# Antibody variants against a transglutaminase-like protein

A helical phenylalanine, grouped with an isoleucine and a leucine, marks a hydrophobic patch on this transglutaminase-like domain-containing protein from Enterobacterales. Aspartates and glycine-containing loops make up much of the surrounding site, which is addressed here by an antibody Fv. All structures and binding effects are computed estimates, presumably reasonable but never measured.

Target sequence: MKNLINDVATEARALLNGILADCDTDDTTGTCLFASLLLARLAHSKGLLAVIRGGDGKADGGLFTIHGGYGHYWCEISINDELHIVDISADQFGFEGVIVKSINEAEGWPRYIPGNQDVVNAGVEELFNHGY

Starting design: VH: QVQLVQSGAEVKKPGASVKVSCKASGYTRGSGKMNWVRQAPGQGLEWMGEINIGLGTTYYDEKFQGRVTMTRDTSISTAYMELSRLRSDDTAVYYCARPYFSGFQLHLYWGQGTTVTVSS VL: DIQMTQSPSFLSASVGDRVTITCRASQSIGKSLAWYQQKPEKAPKRLIYKASKLLSGVPSRFSGSGSGTEFTLTISSLQPEDFATYYCQQSKSKPRTFGQGTKLEIK

A model of the two together, with the target as the first chain:
Amino acid sequence: MKNLINDVATEARALLNGILADCDTDDTTGTCLFASLLLARLAHSKGLLAVIRGGDGKADGGLFTIHGGYGHYWCEISINDELHIVDISADQFGFEGVIVKSINEAEGWPRYIPGNQDVVNAGVEELFNHGY
Amino acid sequence: QVQLVQSGAEVKKPGASVKVSCKASGYTRGSGKMNWVRQAPGQGLEWMGEINIGLGTTYYDEKFQGRVTMTRDTSISTAYMELSRLRSDDTAVYYCARPYFSGFQLHLYWGQGTTVTVSS
Amino acid sequence: DIQMTQSPSFLSASVGDRVTITCRASQSIGKSLAWYQQKPEKAPKRLIYKASKLLSGVPSRFSGSGSGTEFTLTISSLQPEDFATYYCQQSKSKPRTFGQGTKLEIK
Repeated sequence: MKNLINDVATEARALLNGILADCDTDDTTGTCLFASLLLARLAHSKGLLAVIRGGDGKADGGLFTIHGGYGHYWCEISINDELHIVDISADQFGFEGVIVKSINEAEGWPRYIPGNQDVVNAGVEELFNHGY
Repeated sequence: QVQLVQSGAEVKKPGASVKVSCKASGYTRGSGKMNWVRQAPGQGLEWMGEINIGLGTTYYDEKFQGRVTMTRDTSISTAYMELSRLRSDDTAVYYCARPYFSGFQLHLYWGQGTTVTVSS
Repeated sequence: DIQMTQSPSFLSASVGDRVTITCRASQSIGKSLAWYQQKPEKAPKRLIYKASKLLSGVPSRFSGSGSGTEFTLTISSLQPEDFATYYCQQSKSKPRTFGQGTKLEIK
């Protein structure tokens, strides 16, 4: 079960890397919403429940480090009623390229605080509209 | 839709500084990089540097090192480029440009350009 | 720094012509090469990245090829709206560098 989330995260990151290489880059900066969408879709295809979360790094959630808060997107993926934070683009902030954390074991950096979900959902919608 | 709107034209004397702003509208969350590119009259494009909007870290072309400062204010979705000790050959149109991921491609959105004229 | 040299600097052609613009890098950049179109008084527009990949919305008459140090942009049948200056740009390393440009005029 834990291996399934790690496998999905690793597979999603490999897909992201392939797409970035096709775009002539290896830099995940600016990809976090797209990366989270890709991860969520892959998780759904494996029968997992995934929700895209995000925040502005200020008063409305985000990714937090000892140096401050940052705007970011990630996924929450559930297995057997246990929620996991899964982030495949945290290397833009100097962390591992794939992070899988149980929400119940949230010690250490980075820390994830979900922001307003309506704002996150609007961002996902806008990403689809940018295809033109 | 993402739009980049730059500050208006400026006329400066040699030795002065100029600060050009670039405001992103429509989308303000997440990280990204802002590039700055200039073009002197009748000349080609010249990359000046970039700023990581999230981290605030910068990379400047050596040609501008020591004279250029790139900053941002994430609360108003605005990036800035300041060029100091202006010379007449700094007369140019200054563009901001931001990569944006859409449709499995890395698109590049440009501001409308800001004309800076340095005259004695 | 990687220098990019375009040829020709100026090109005059007729509607319907096949046009080729060449870009040479001072050292190998693999396929890390983009092509831009710029019309007078406008910001540049990216046409091609990774030497040969067209961005969505770019007409299929545009194509790119090459790797290493030598690259080409081809317009297979020139249209009136293709009247512009074209720049190559390497994306292999920082600083990013552009070619000096090729001004395409219609006879």

Binder residues carry H: or L: for the heavy or light chain, and target residues have no prefix. Numbering is sequential along each chain.

## H:Phe104 to Tyr

Changing H:Phe104 to Tyr in CDR-H3 is predicted to be beneficial. Both rings lie against Ile19 and Phe34, so the contacts do not reveal what the hydroxyl adds. The edit is carried forward.

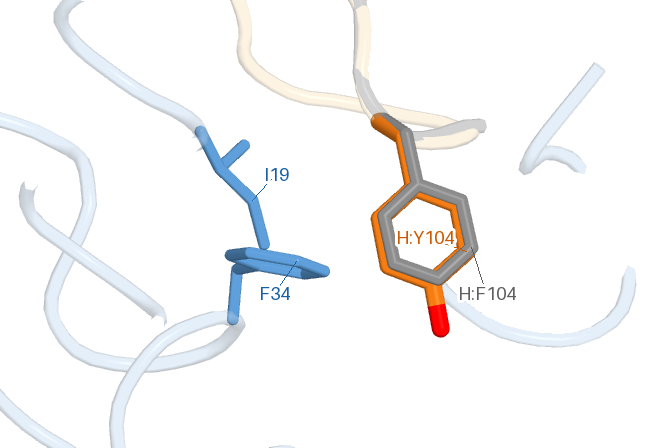
H:Phe104 (gray) to Tyr (orange), with target residues Ile19 and Phe34 in blue. Each close-up shows one of several predicted models, with close polar atoms joined by dashes; the discussion ignores those that don't recur across predictions.

## H:Asn52 to Lys

H:Asn52 to Lys, in CDR-H2, is predicted to improve binding and is also kept. Asparagine grazes Thr29 and Gln92, whereas lysine grazes Asp27 and Thr29, and H:Ser31 gains hydrogen bonds to Gly71. A positive charge near Asp27 may help, although no salt bridge appears.

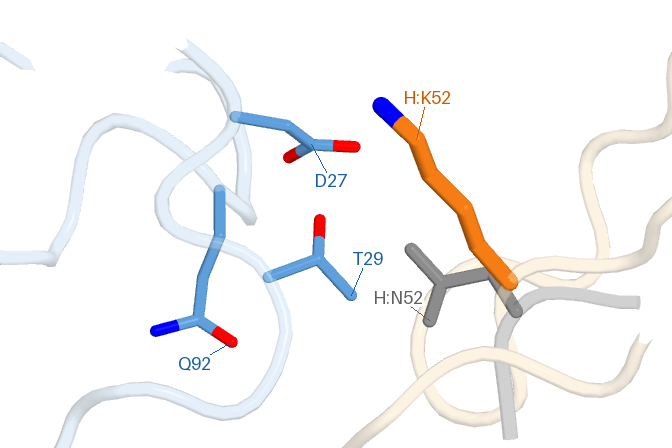
H:Asn52 to Lys, with Asp27, Thr29 and Gln92.

## H:Ser31 to Phe and H:Phe101 to Glu

Together, H:Ser31 to Phe and H:Phe101 to Glu are predicted to be severely damaging. In the best design so far, the CDR-H1 serine hydrogen-bonds to Gly30 and Gly71, while the CDR-H3 phenylalanine rests among Leu20, Cys23, Thr31 and Phe34. The variant cannot be placed reliably on the target. Crowding at the first position and charge burial at the second are both plausible causes.

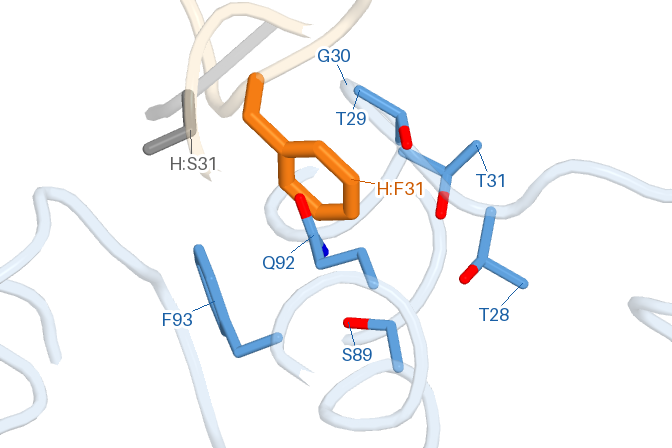
H:Ser31 to Phe, overlaid on the earlier pose near Gly30, Gln92 and Phe93.

## H:Gly103 to Phe

With H:Gly103 to Phe in CDR-H3, the variant is expected to be a weaker binder. Glycine's backbone hydrogen bond to Tyr132 gives way to ring contacts with Leu127, Phe128, Gly131 and Tyr132. The added surface may not repay the loss of a backbone arrangement that glycine permits.

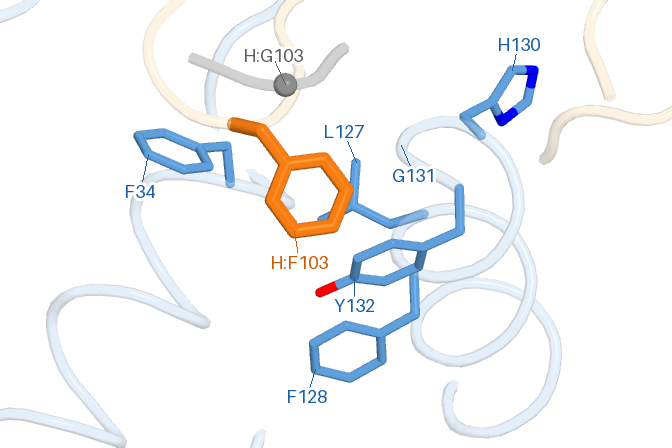
H:Gly103 to Phe, with Leu127, Phe128, Gly131 and Tyr132.

## H:Tyr27 to Trp

H:Tyr27 to Trp in CDR-H1 is predicted to be neutral and is not retained. Tyrosine touches Val119, but tryptophan finds no consistent partner. The backbone bond from H:Ser31 to Gly71 and the contact of H:Phe101 with Thr31 also lapse, suggesting that these interactions contribute little.

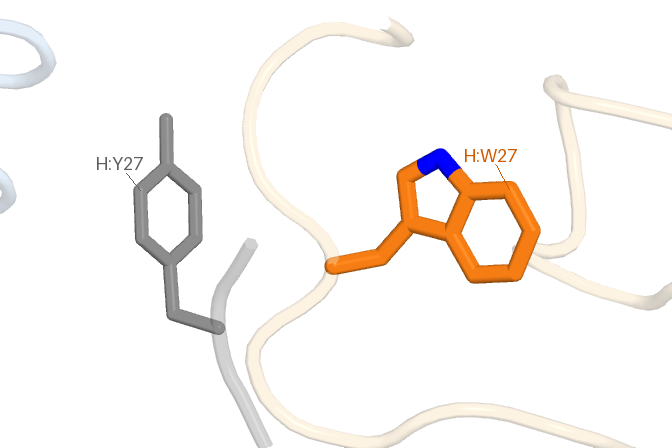
H:Tyr27 to Trp, with the earlier binder overlaid on the new pose.

## H:Ser31 to Phe

On its own, H:Ser31 to Phe gives a far poorer predicted binder. The ring touches Gly71 but forfeits serine's hydrogen bonds to Gly30 and Gly71 and its contact with Phe93. Close approach to the target backbone probably requires a small residue. This edit could account for the earlier paired result, leaving the effect of H:Glu101 unresolved.

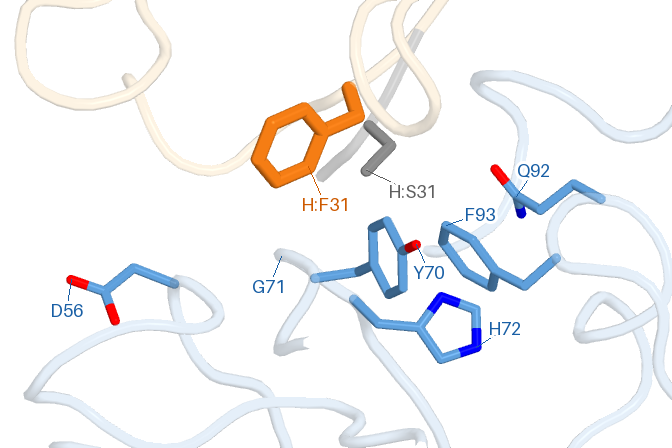
H:Ser31 to Phe, with Tyr70, Gly71 and Phe93.

## H:Arg29 to Ser and H:Phe101 to Trp

Combining H:Arg29 to Ser with H:Phe101 to Trp is predicted to impair binding greatly. The CDR-H1 arginine forms a salt bridge with Asp60 and lies along Gly55, Asp56, Tyr73 and Val119. Serine keeps none of this, and H:Ser31 loses backbone bonds too. Tryptophan still occupies the hydrophobic patch, which points toward arginine's removal as a cause, though the edits are not separated.

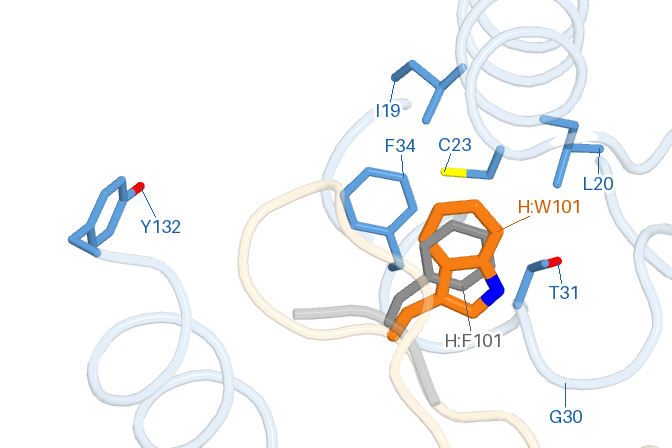
H:Phe101 to Trp, with Ile19, Leu20, Cys23, Thr31 and Phe34.

## H:Gly103 to Tyr

H:Gly103 to Tyr is predicted to be deleterious. Tyrosine contacts Leu127, Phe128 and Gly131 and hydrogen-bonds to the backbone of the first two, but glycine's bond to Tyr132 disappears. As with phenylalanine, bulk here seems to cost more than the new contacts return.

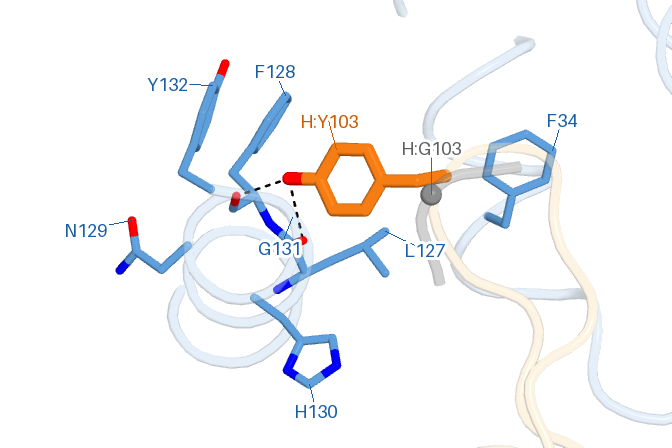
H:Gly103 to Tyr, with Leu127, Phe128 and Gly131.

## H:Tyr104 to Val

Changing H:Tyr104 to Val yields a poorer predicted binder. In the best design so far, tyrosine spans Ile19, Phe34 and Tyr132, with a backbone hydrogen bond to the last. Valine reaches only Ile19, suggesting that the patch needs a ring's reach as well as hydrophobicity.

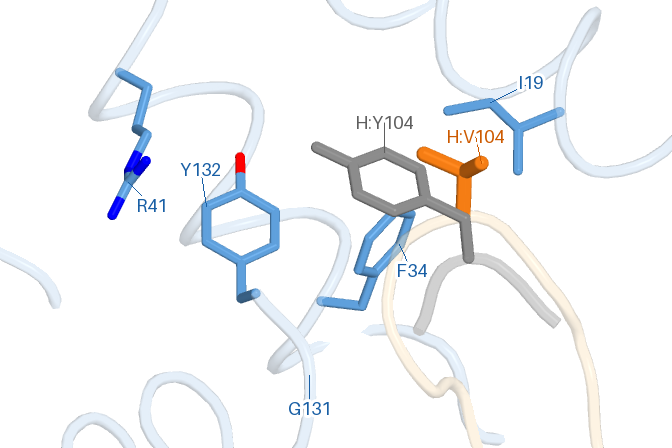
H:Tyr104 to Val, with Ile19, Phe34 and Tyr132.

## H:Arg29 to Gly

The variant carrying H:Arg29 to Gly is expected to be a weaker binder. Arginine's packing and its Asp60 salt bridge vanish, the pose shifts, and H:Ser31 loses backbone bonds to Gly30 and Gly71. The long, charged side chain probably helps hold CDR-H1 in register.

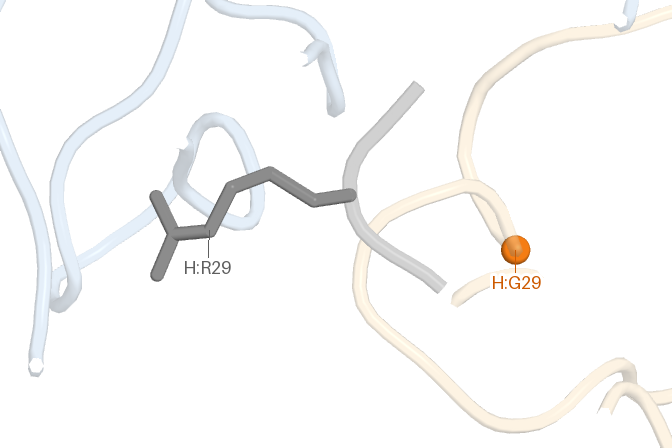
H:Arg29 to Gly, with the earlier binder overlaid on the new pose.

## L:Tyr49 to Glu

L:Tyr49 to Glu, a framework edit, is predicted to impair binding. Tyrosine rests against Cys23, which glutamate scarcely reaches. A negative charge may also be unwelcome near Asp22 and Asp24.

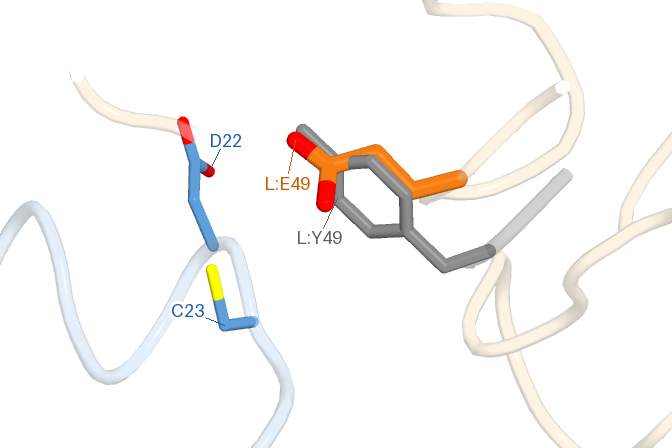
L:Tyr49 to Glu, with Asp22 and Cys23.

## H:Tyr27 to Glu and H:Pro99 to Tyr

Pairing H:Tyr27 to Glu with H:Pro99 to Tyr is predicted to be advantageous, and both enter the best design so far. Glutamate trades the Val119 contact for Leu33, Tyr73 and Gly123, hydrogen-bonding to Tyr73. H:Ser102 gains a bond to His130, while H:Arg29 and H:Ser31 each give up some hydrogen bonding. Neither residue at H:99 steadily contacts the target, but replacing proline could alter CDR-H3, so neither edit can take sole credit.

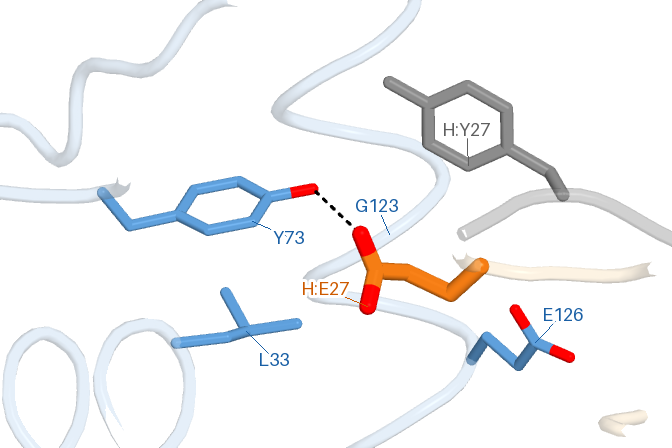
H:Tyr27 to Glu near Leu33, Tyr73 and Gly123, with the earlier binder overlaid on the new pose.

## H:Lys33 to Asn and H:Phe101 to Tyr

H:Lys33 to Asn with H:Phe101 to Tyr is expected to make a much weaker binder. In CDR-H1, asparagine loses lysine's salt bridge to Asp27 and only brushes Thr29, although H:Lys52 now pairs with Asp27. Tyrosine stays in the hydrophobic patch, exchanging Ile19 for Gly30. The lost charge, a poorly accommodated hydroxyl, or both could be responsible.

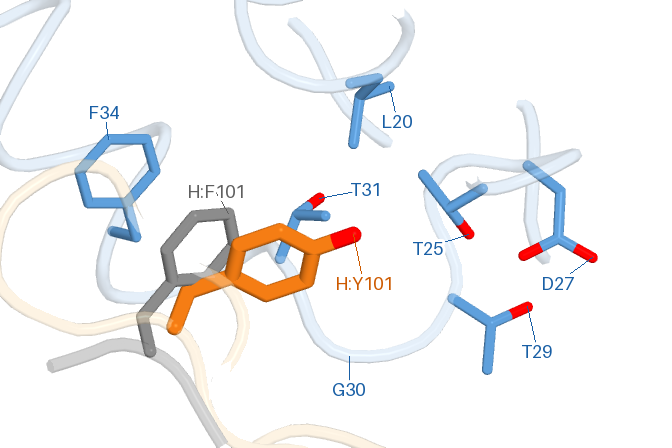
H:Phe101 to Tyr, with Leu20, Gly30, Thr31 and Phe34.

## H:Gly54 to Ala

In CDR-H2, H:Gly54 to Ala is predicted to be strongly deleterious. Glycine skims Tyr70, whereas alanine presses against Tyr70 and Phe93. Meanwhile H:Glu27 loses packing with Tyr73, H:Arg29 loses packing with Asp60, and H:Ser31 loses its bond to Gly71. The methyl group may act as a wedge that unseats neighbouring CDR-H1.

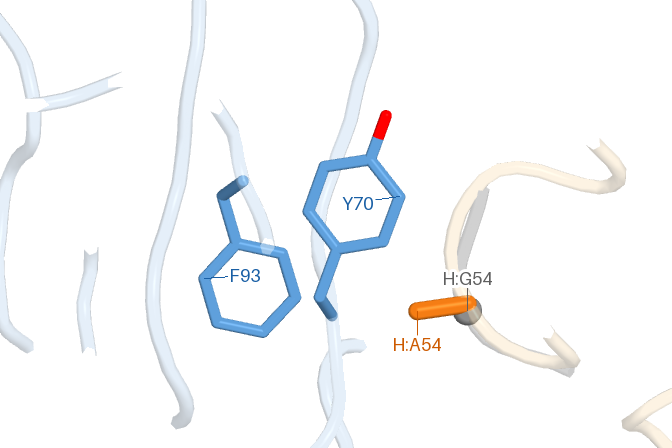
H:Gly54 to Ala, with Tyr70 and Phe93.

## H:Gly30 to Tyr

H:Gly30 to Tyr in CDR-H1 produces a far poorer predicted binder. Glycine sits lightly against Cys32, Gly71 and Tyr73, while tyrosine makes no lasting contact. H:Glu27 also parts from Tyr73, and H:Arg29 loses packing with Asp60. The loop presumably has no room for a ring without rearranging.

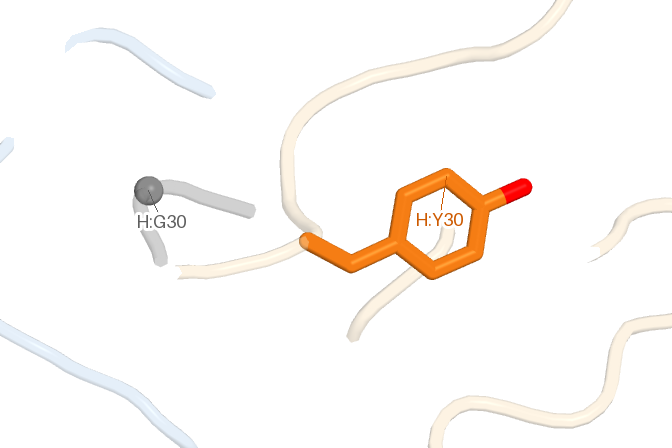
H:Gly30 to Tyr, with the earlier binder overlaid on the new pose.

## H:Gly103 to Leu and L:Ser91 to Gly

Jointly, H:Gly103 to Leu and L:Ser91 to Gly are predicted to be highly damaging. Leucine touches Gly131, but the bonds from H:Gly103 and H:Ser102 to the His130 backbone are lost. In CDR-L3, removing serine's hydroxyl removes a hydrogen bond to Asp24. The result fits the other edits at H:103, though either chain may contribute.

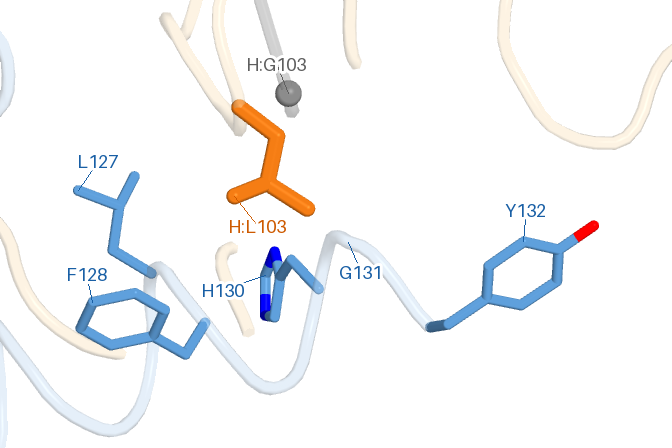
H:Gly103 to Leu, with His130, Gly131 and Tyr132.

## The final design and the target's preferences

The best design overall carries H:Tyr27 to Glu, H:Asn52 to Lys, H:Pro99 to Tyr and H:Phe104 to Tyr. It is a far better predicted binder than the start, with a confidently modelled interface.

Final design: VH: QVQLVQSGAEVKKPGASVKVSCKASGETRGSGKMNWVRQAPGQGLEWMGEIKIGLGTTYYDEKFQGRVTMTRDTSISTAYMELSRLRSDDTAVYYCARYYFSGYQLHLYWGQGTTVTVSS VL: DIQMTQSPSFLSASVGDRVTITCRASQSIGKSLAWYQQKPEKAPKRLIYKASKLLSGVPSRFSGSGSGTEFTLTISSLQPEDFATYYCQQSKSKPRTFGQGTKLEIK

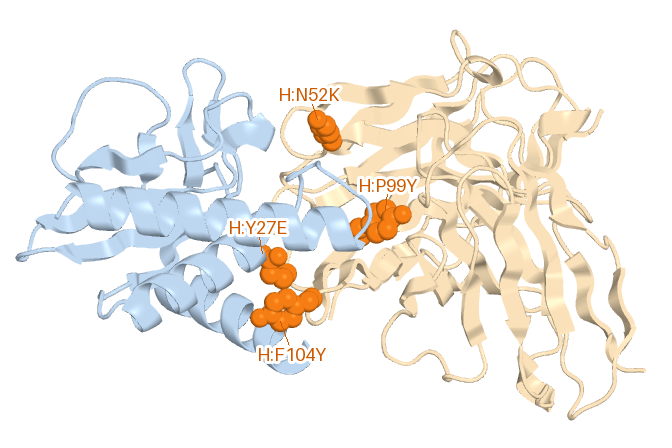
The final complex, with the target pale blue, the binder pale orange and side chains that differ from the start as orange spheres.

The predictions favor aromatic rings over the Ile19, Leu20 and Phe34 patch, with tyrosine preferred to phenylalanine or valine at H:104. H:Phe101 is the prudent choice beside it, although its replacements appear only in paired edits. In CDR-H1 they favor H:Arg29 against Asp60, a small hydrogen-bonding serine at H:31, and H:Glu27 when accompanied by H:Tyr99 in CDR-H3.

The acidic rim is modelled with positive or hydroxyl-bearing partners: H:Lys33 and H:Lys52 near Asp27, L:Lys50 and L:Lys53 near Asp22, and L:Ser32 and L:Ser91 at Asp24. Against Cys23, L:Tyr49 is preferred to glutamate. Finally, the predictions argue against enlarging H:Gly30, H:Ser31, H:Gly54 or H:Gly103, where added bulk comes at the expense of existing hydrogen bonds even when it creates new contacts.